# Minibinder variants against a Rhizobium NUDIX protein

The target is a putative NUDIX family NTP pyrophosphohydrolase from Rhizobium.

Target sequence: MLSSAQRYASNVSAARDVPQAGAICYRRGDDGGLEVLLVGSRRNGRWGIPKGHIDPGETSEITAARESFEEAGVVGRVEVEIFGIFTYEKDSTPDRYHVSVHLAEVTRIAMDYPEKSTRKKAWFPLAAAPVEVSQPGLRELLRKFADGIGDSGTTDGPAFQLGRDFRV

Starting binder: ESRIARRIRTTLMYAREVLEVEGPEGLVPVKVFLDRNLRAMQHQEIRERVPGDEELARRLEREVDRRLEPFVDRLFEAVLQ

Predicted starting complex, target first:
Amino acid sequence: MLSSAQRYASNVSAARDVPQAGAICYRRGDDGGLEVLLVGSRRNGRWGIPKGHIDPGETSEITAARESFEEAGVVGRVEVEIFGIFTYEKDSTPDRYHVSVHLAEVTRIAMDYPEKSTRKKAWFPLAAAPVEVSQPGLRELLRKFADGIGDSGTTDGPAFQLGRDFRV
Amino acid sequence: ESRIARRIRTTLMYAREVLEVEGPEGLVPVKVFLDRNLRAMQHQEIRERVPGDEELARRLEREVDRRLEPFVDRLFEAVLQ
């Protein structure tokens, strides 16, 4: 199952692996179902999650929180555990991007944030989100999240409180 | 705008949102994050600018470490104003 990705990474000696982190930013919608916040690529507007390079001294969950705020104005609770990883490539470079993905429960959206004027954003029902994103690996992670919500145990995180916004 | 300056500006924008939602106690982890991030970025710049002189690089890194905490303290005092 993971063998193809492992063989690919080991066979490309000239390519650089670029570590990134991002967040699946979610909220509970009015109908009780979950929604996820997607952002448009600055280059071509294709939908994805907020993500970016892991800076020196950052852990991936901190990068995910920072990028979610910078790209989408998200303020929320970012889980420390990595939910999953996907890879992608750009046509213009031999680099391969490895994105550590964290779940992030959105508490609020800031009125002002660094990339407000340069990136579109929109809420999508979680069930529809896999169809909207362009990266195959991200699509798989969104399906994984959607499937896990159908499993009654996924909201029982021990230390981090999930109820601050959704109770009110 | 330099990479460091942009990081300070965007982190302080985020800090003001956290202050509104969580109050002053919510700023503690944001302040720790900025301290660690600025330290790492400046150490990286030192190593890029002073290749091959380990003693000078370490001295400059210690200088950064000594000055950073009071600088970050002042930034977050301003957020609380």

All structures and outcomes here are computed predictions, untested by experiment.

## 1. R7T/E22P/A40D

R7T/E22P/A40D on the target: probably a large impairment, as predicted. In the starting binder, R7 on helix 1 forms salt bridges with target D55 and E58, E22 pairs with target R164, and A40 on helix 2 rests against target P56. The variant has no reliable placement. Lost charge pairs or a helix-disrupting proline could be responsible, so the start remains the incumbent.

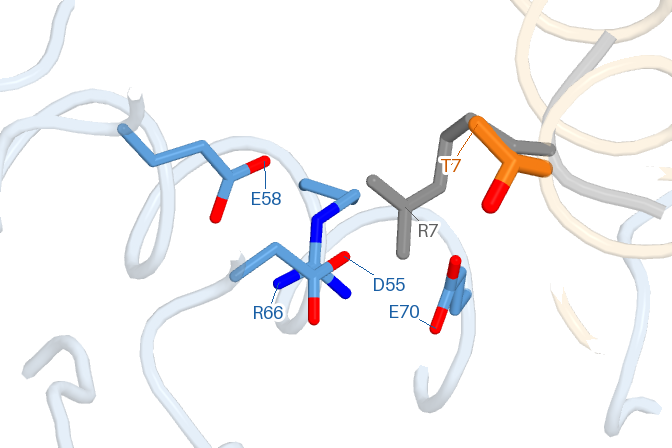
R7T near target D55, E58, R66 and E70, with the old side chain gray, the new one orange and target residues blue. Here and below, any dashes link polar atoms that lie close in one sampled model; only those that persist from model to model count as bonds in the text.

## 2. M13P/Y14R/V21I

Following M13P/Y14R/V21I, predicted binding is far worse than the incumbent's. On binder helix 1, M13 lies against target F69, D112, Y113 and P114, Y14 covers target F69 and V75, and V21 only grazes the target. No dependable complex emerges. Proline and a charge plausibly spoil this hydrophobic contact, though no swap is isolated.

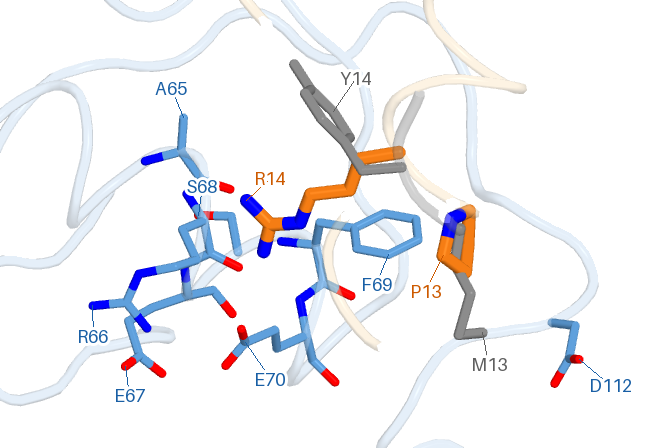
Y14R and M13P, overlaid on the earlier pose, near target R66, F69, E70 and D112.

## 3. E17V

E17V sharply lowers this binder's predicted affinity. Binder E17, on helix 1, lies against target V75 and A110 while forming a salt bridge with target R108. With valine, the docking becomes uncertain, suggesting that hydrophobic contact alone cannot replace the charge pair.

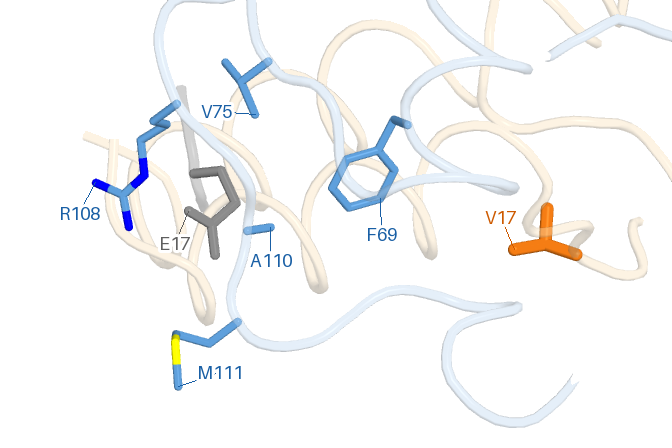
E17V, overlaid on the earlier pose, near target F69, V75, R108 and A110.

## 4. Y14Q/E17K/Q44L

The Y14Q/E17K/Q44L variant is predicted to bind much less strongly than the incumbent, with no settled position. It removes the aromatic ring from beside target F69 and puts a positive charge where the partner of target R108 was. Binder Q44, on helix 2, only brushed target P56. The swaps' contributions cannot be separated.

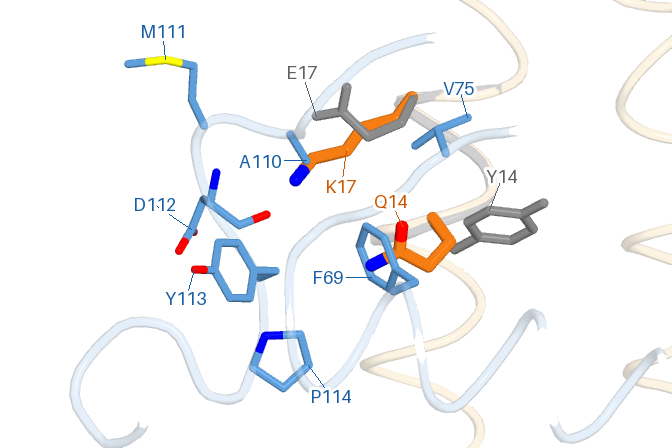
Y14Q and E17K, overlaid on the earlier pose, near target F69, V75 and A110.

## 5. R3K/E22R/V30I

The R3K/E22R/V30I swaps enhance predicted affinity. Binder positions 3 and 30 make no lasting target contact before or after. Position 22 gives up its salt bridge with target R164 and now skims target V75 and G76, while binder E17 gains packing against target F69. That packing may help, but no single swap can be credited. This variant becomes the incumbent.

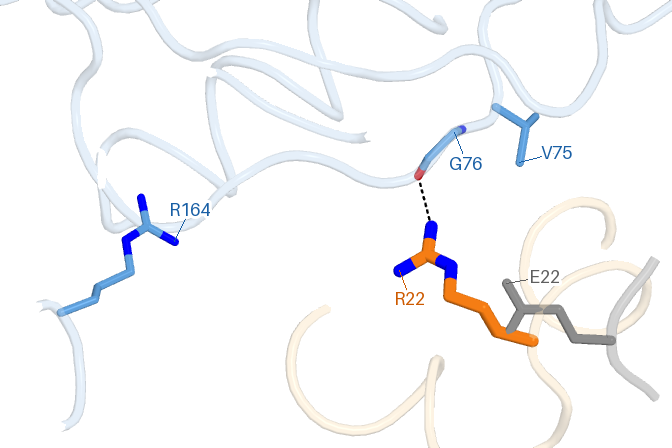
E22R near target V75, G76 and R164.

## 6. R36I

R36I against the target: essentially no predicted effect. Binder R36, on helix 2, has no persistent contact, whereas isoleucine reaches G57 in a target loop. The added packing apparently counts for little, and the incumbent keeps R36.

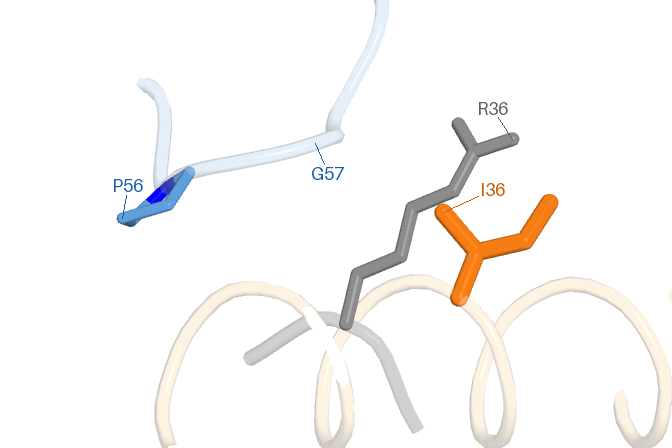
R36I near target P56 and G57.

## 7. E17K

E17K on the target: the prediction is a severe impairment. The incumbent's E17 contacts target F69, V75 and A110 and pairs with target R108. Lysine keeps a long side chain but reverses the charge, and no credible complex results. Repulsion from R108 is a likely contributor.

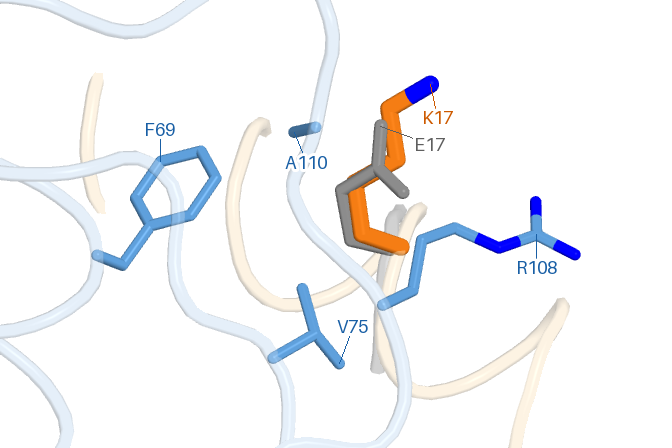
E17K near target F69, V75, R108 and A110.

## 8. E20K/R22L/A40V

With E20K/R22L/A40V, the target is expected to be bound worse than by the incumbent. Binder E20's salt bridge with target R108 gives way to neighboring positive charges. Binder L22 meets target R167 and V168 instead of V75 and G76, and V40 rests on target P56 as alanine did. The charge reversal is a plausible cause, but is not tested alone.

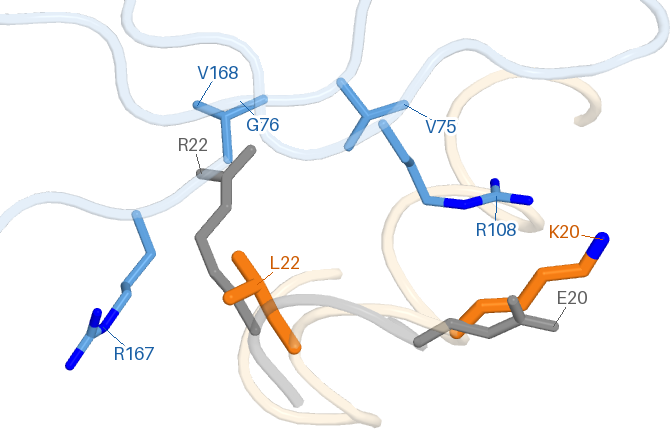
R22L and E20K near target V75, G76, R108, R167 and V168.

## 9. E17D

E17D greatly lowers computed affinity, leaving the binder's placement unresolved. Aspartate keeps the negative charge but is one methylene shorter. Glutamate's length therefore seems necessary to lie along target F69, V75 and A110 and still reach target R108.

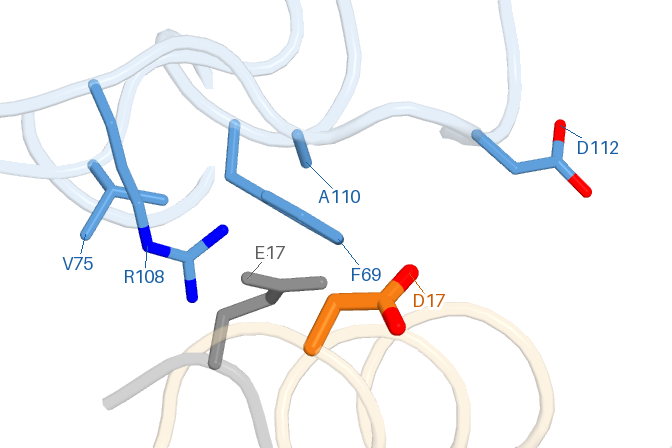
E17D near target F69, V75, R108 and A110.

## 10. E17N

The E17N variant binds far less strongly than the incumbent in the prediction, and no trustworthy arrangement appears. Asparagine can form hydrogen bonds, but lacks the charge and reach that glutamate appears to need for target R108.

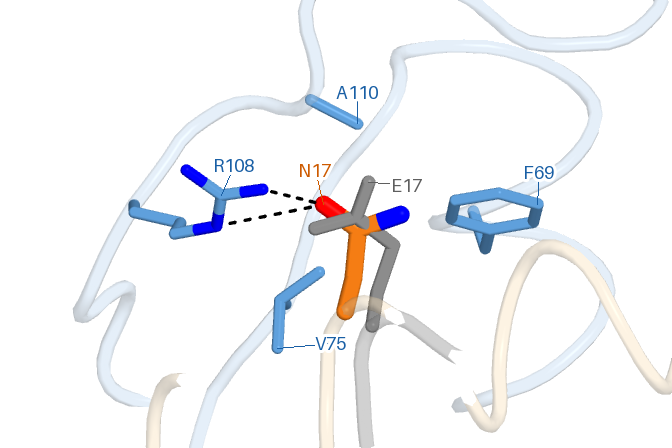
E17N near target F69, V75, R108 and A110.

## 11. E17R/E20R/P29I

The E17R/E20R/P29I swaps heavily reduce predicted affinity. The binder glutamates that paired with target R108 become arginines, while binder P29, on helix 2, had no regular target contact. The variant cannot be placed with confidence. Repulsion around R108 would fit, although the combination leaves the cause open.

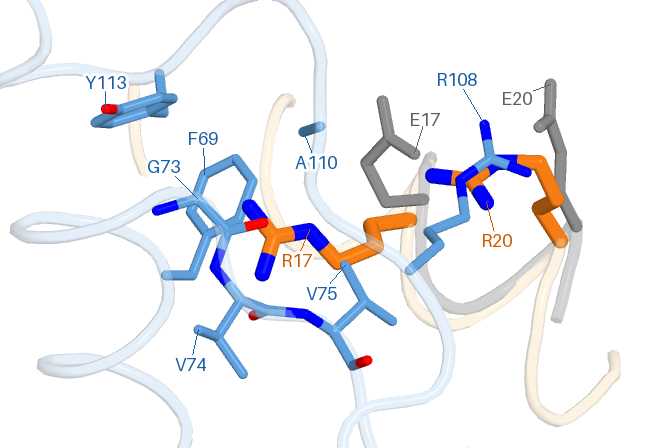
E17R and E20R, overlaid on the earlier pose, near target F69, V75 and R108.

## 12. Y14N/E17D/N37L

Y14N/E17D/N37L against the target: strongly unfavorable by prediction, with no dependable binding geometry. In the incumbent, Y14 leans on target F69, and N37, on helix 2, lightly touches target D55 and P56. E17D alone already produces a large loss, so this says little about the other swaps.

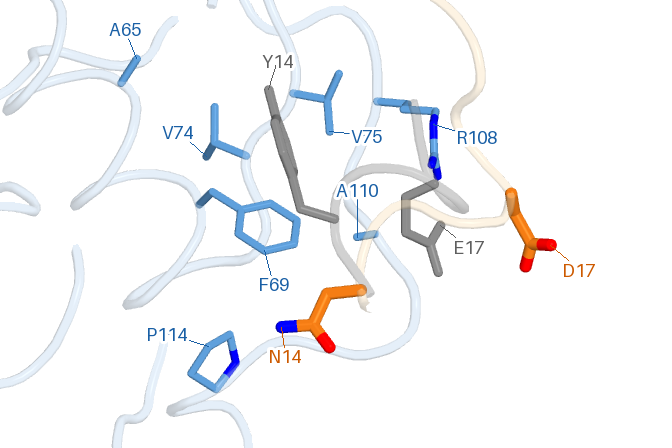
E17D and Y14N near target F69, V75 and R108.

## 13. T11G

T11G on the target: a large predicted improvement. Neither threonine nor glycine at this helix 1 position keeps contact with the target, but nearby binder R7 gains a salt bridge with target E70. Removing the side chain may let the helix settle differently, although glycine usually destabilizes helices and the contacts do not establish a mechanism. This variant is the new incumbent.

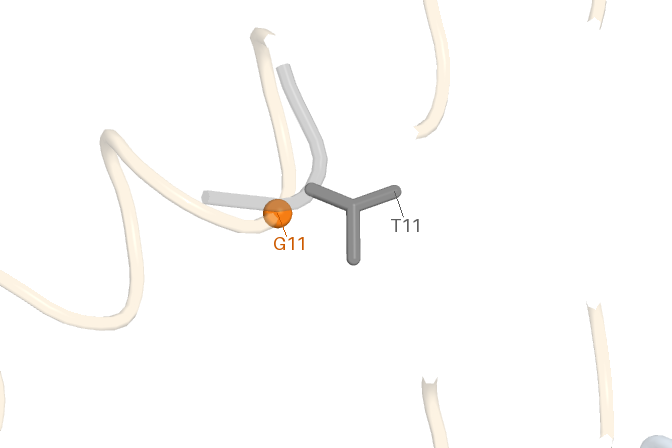
T11G, with no target residue close enough to be drawn.

## 14. R22V

After R22V, modelled binding is much worse than the incumbent's. Binder R22 by now hydrogen-bonds to the backbone of target G76 and V168. Valine cannot do so and merely grazes target G163. The binder shifts, and its T10 gains a hydrogen bond to target E70, evidently without compensating. Arginine's long, polar side chain seems to help hold this end of helix 1.

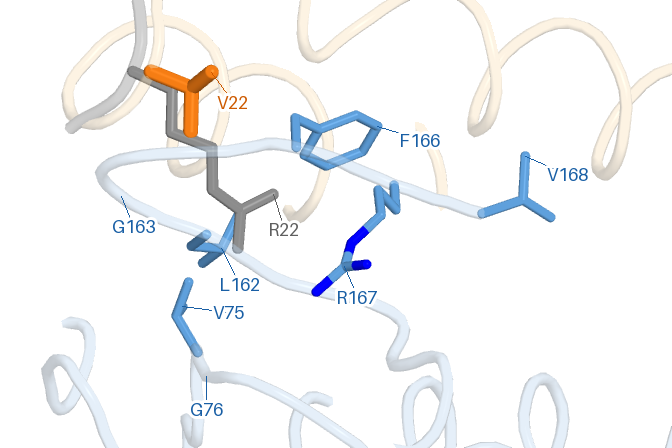
R22V near target G76, G163 and V168.

## 15. E17Q/V21Y/R22T

E17Q/V21Y/R22T lowers expected affinity steeply, and the complex is no longer well defined. The swaps neutralize the binder's E17 opposite target R108, enlarge V21, which packs against that same arginine, and shorten R22, which reached target backbone. Any of these could contribute.

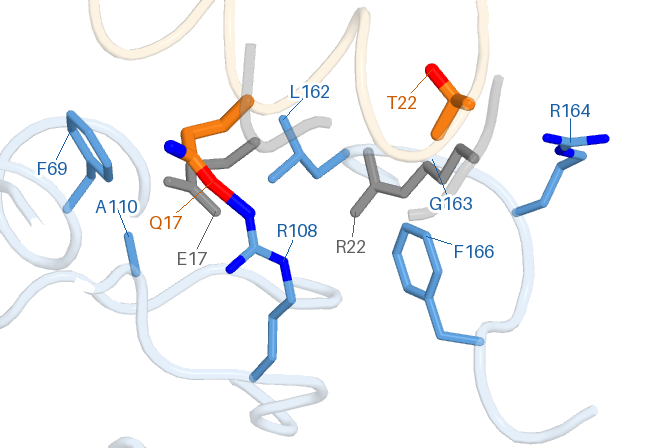
E17Q and R22T near target F69, R108, A110 and G163.

## 16. R7L

The R7L variant is computed to bind far less strongly than the incumbent. Binder R7 bridges target D55 and E70 while lying against target R66, despite their like charges. Leucine could offer packing but no salt bridges, and its variant finds no reliable placement. Positive charge here appears to outweigh any repulsion from R66.

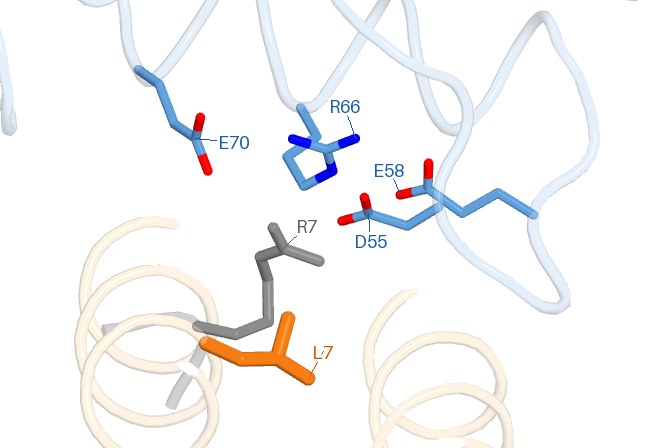
R7L near target D55, E58, R66 and E70.

## 17. F33D

The F33D swap enhances modelled affinity. Binder F33, on helix 2, contacts target I62 and V168, and aspartate keeps only I62. The contacts do not explain the gain, though the aromatic ring is evidently dispensable. The variant takes over as incumbent.

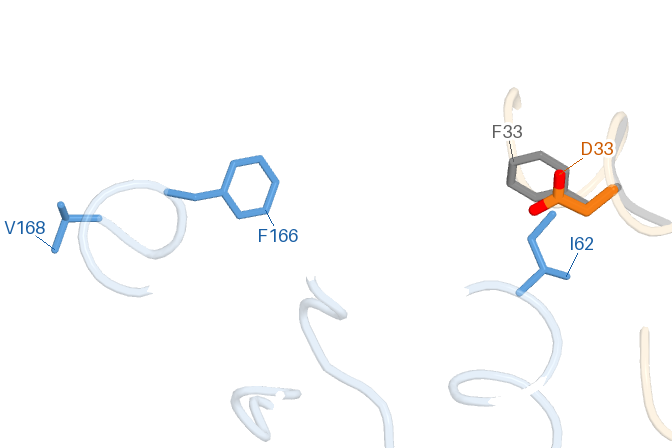
F33D near target I62, F166 and V168.

## 18. N37A

N37A against the target: unfavorable, as computed. Binder N37 now hydrogen-bonds to the backbone of target P56 and packs against target E58, whereas alanine only brushes P56. Binder R7 also trades its salt bridges with target D55 and E70 for one with E58. Asparagine may thus steady the binder against this loop, and N37 stays.

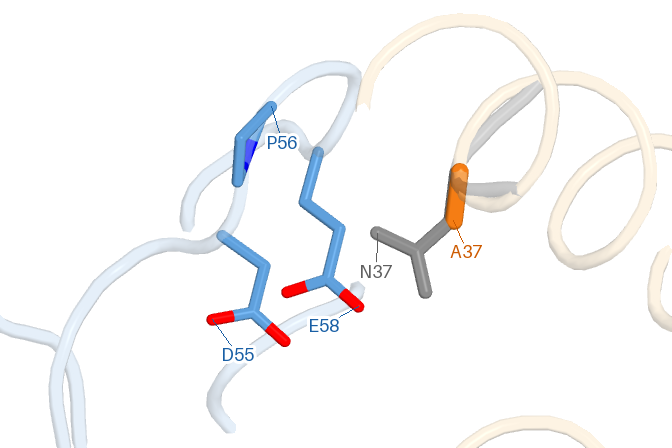
N37A near target D55, P56 and E58.

## Final design and predicted preferences

The best design carries R3K/T11G/E22R/V30I/F33D. It is predicted to bind far better than the start, with a confidently modelled interface.

Final binder: ESKIARRIRTGLMYAREVLEVRGPEGLVPIKVDLDRNLRAMQHQEIRERVPGDEELARRLEREVDRRLEPFVDRLFEAVLQ

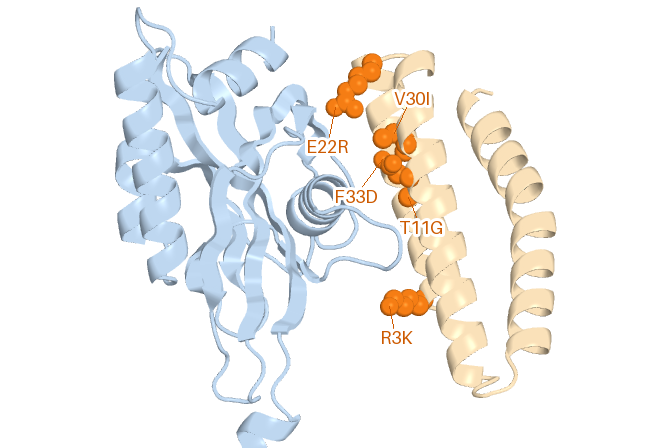
The final complex, with the target pale blue, the binder pale orange and side chains that differ from the start as orange spheres.

The predictions favor an interface carried mainly by binder helix 1. Position 17 wants glutamate, apparently for both charge and reach toward target R108: valine, lysine, aspartate and asparagine each fare far worse. Position 7 favors arginine between target D55 and E70, and position 22 favors arginine reaching the backbone of target G76. Binder M13 and Y14 supply bulky hydrophobic cover for target F69, though they are only changed in combination. Glycine is preferred to threonine at position 11, without touching the target.

On binder helix 2, the predictions favor asparagine at 37 for the backbone of target P56 and aspartate over phenylalanine at 33, while 36 accepts arginine or isoleucine. They argue against positive charge facing target R108, shortening binder E17, and replacing the polar contacts of binder R7, R22 or N37 with nonpolar side chains.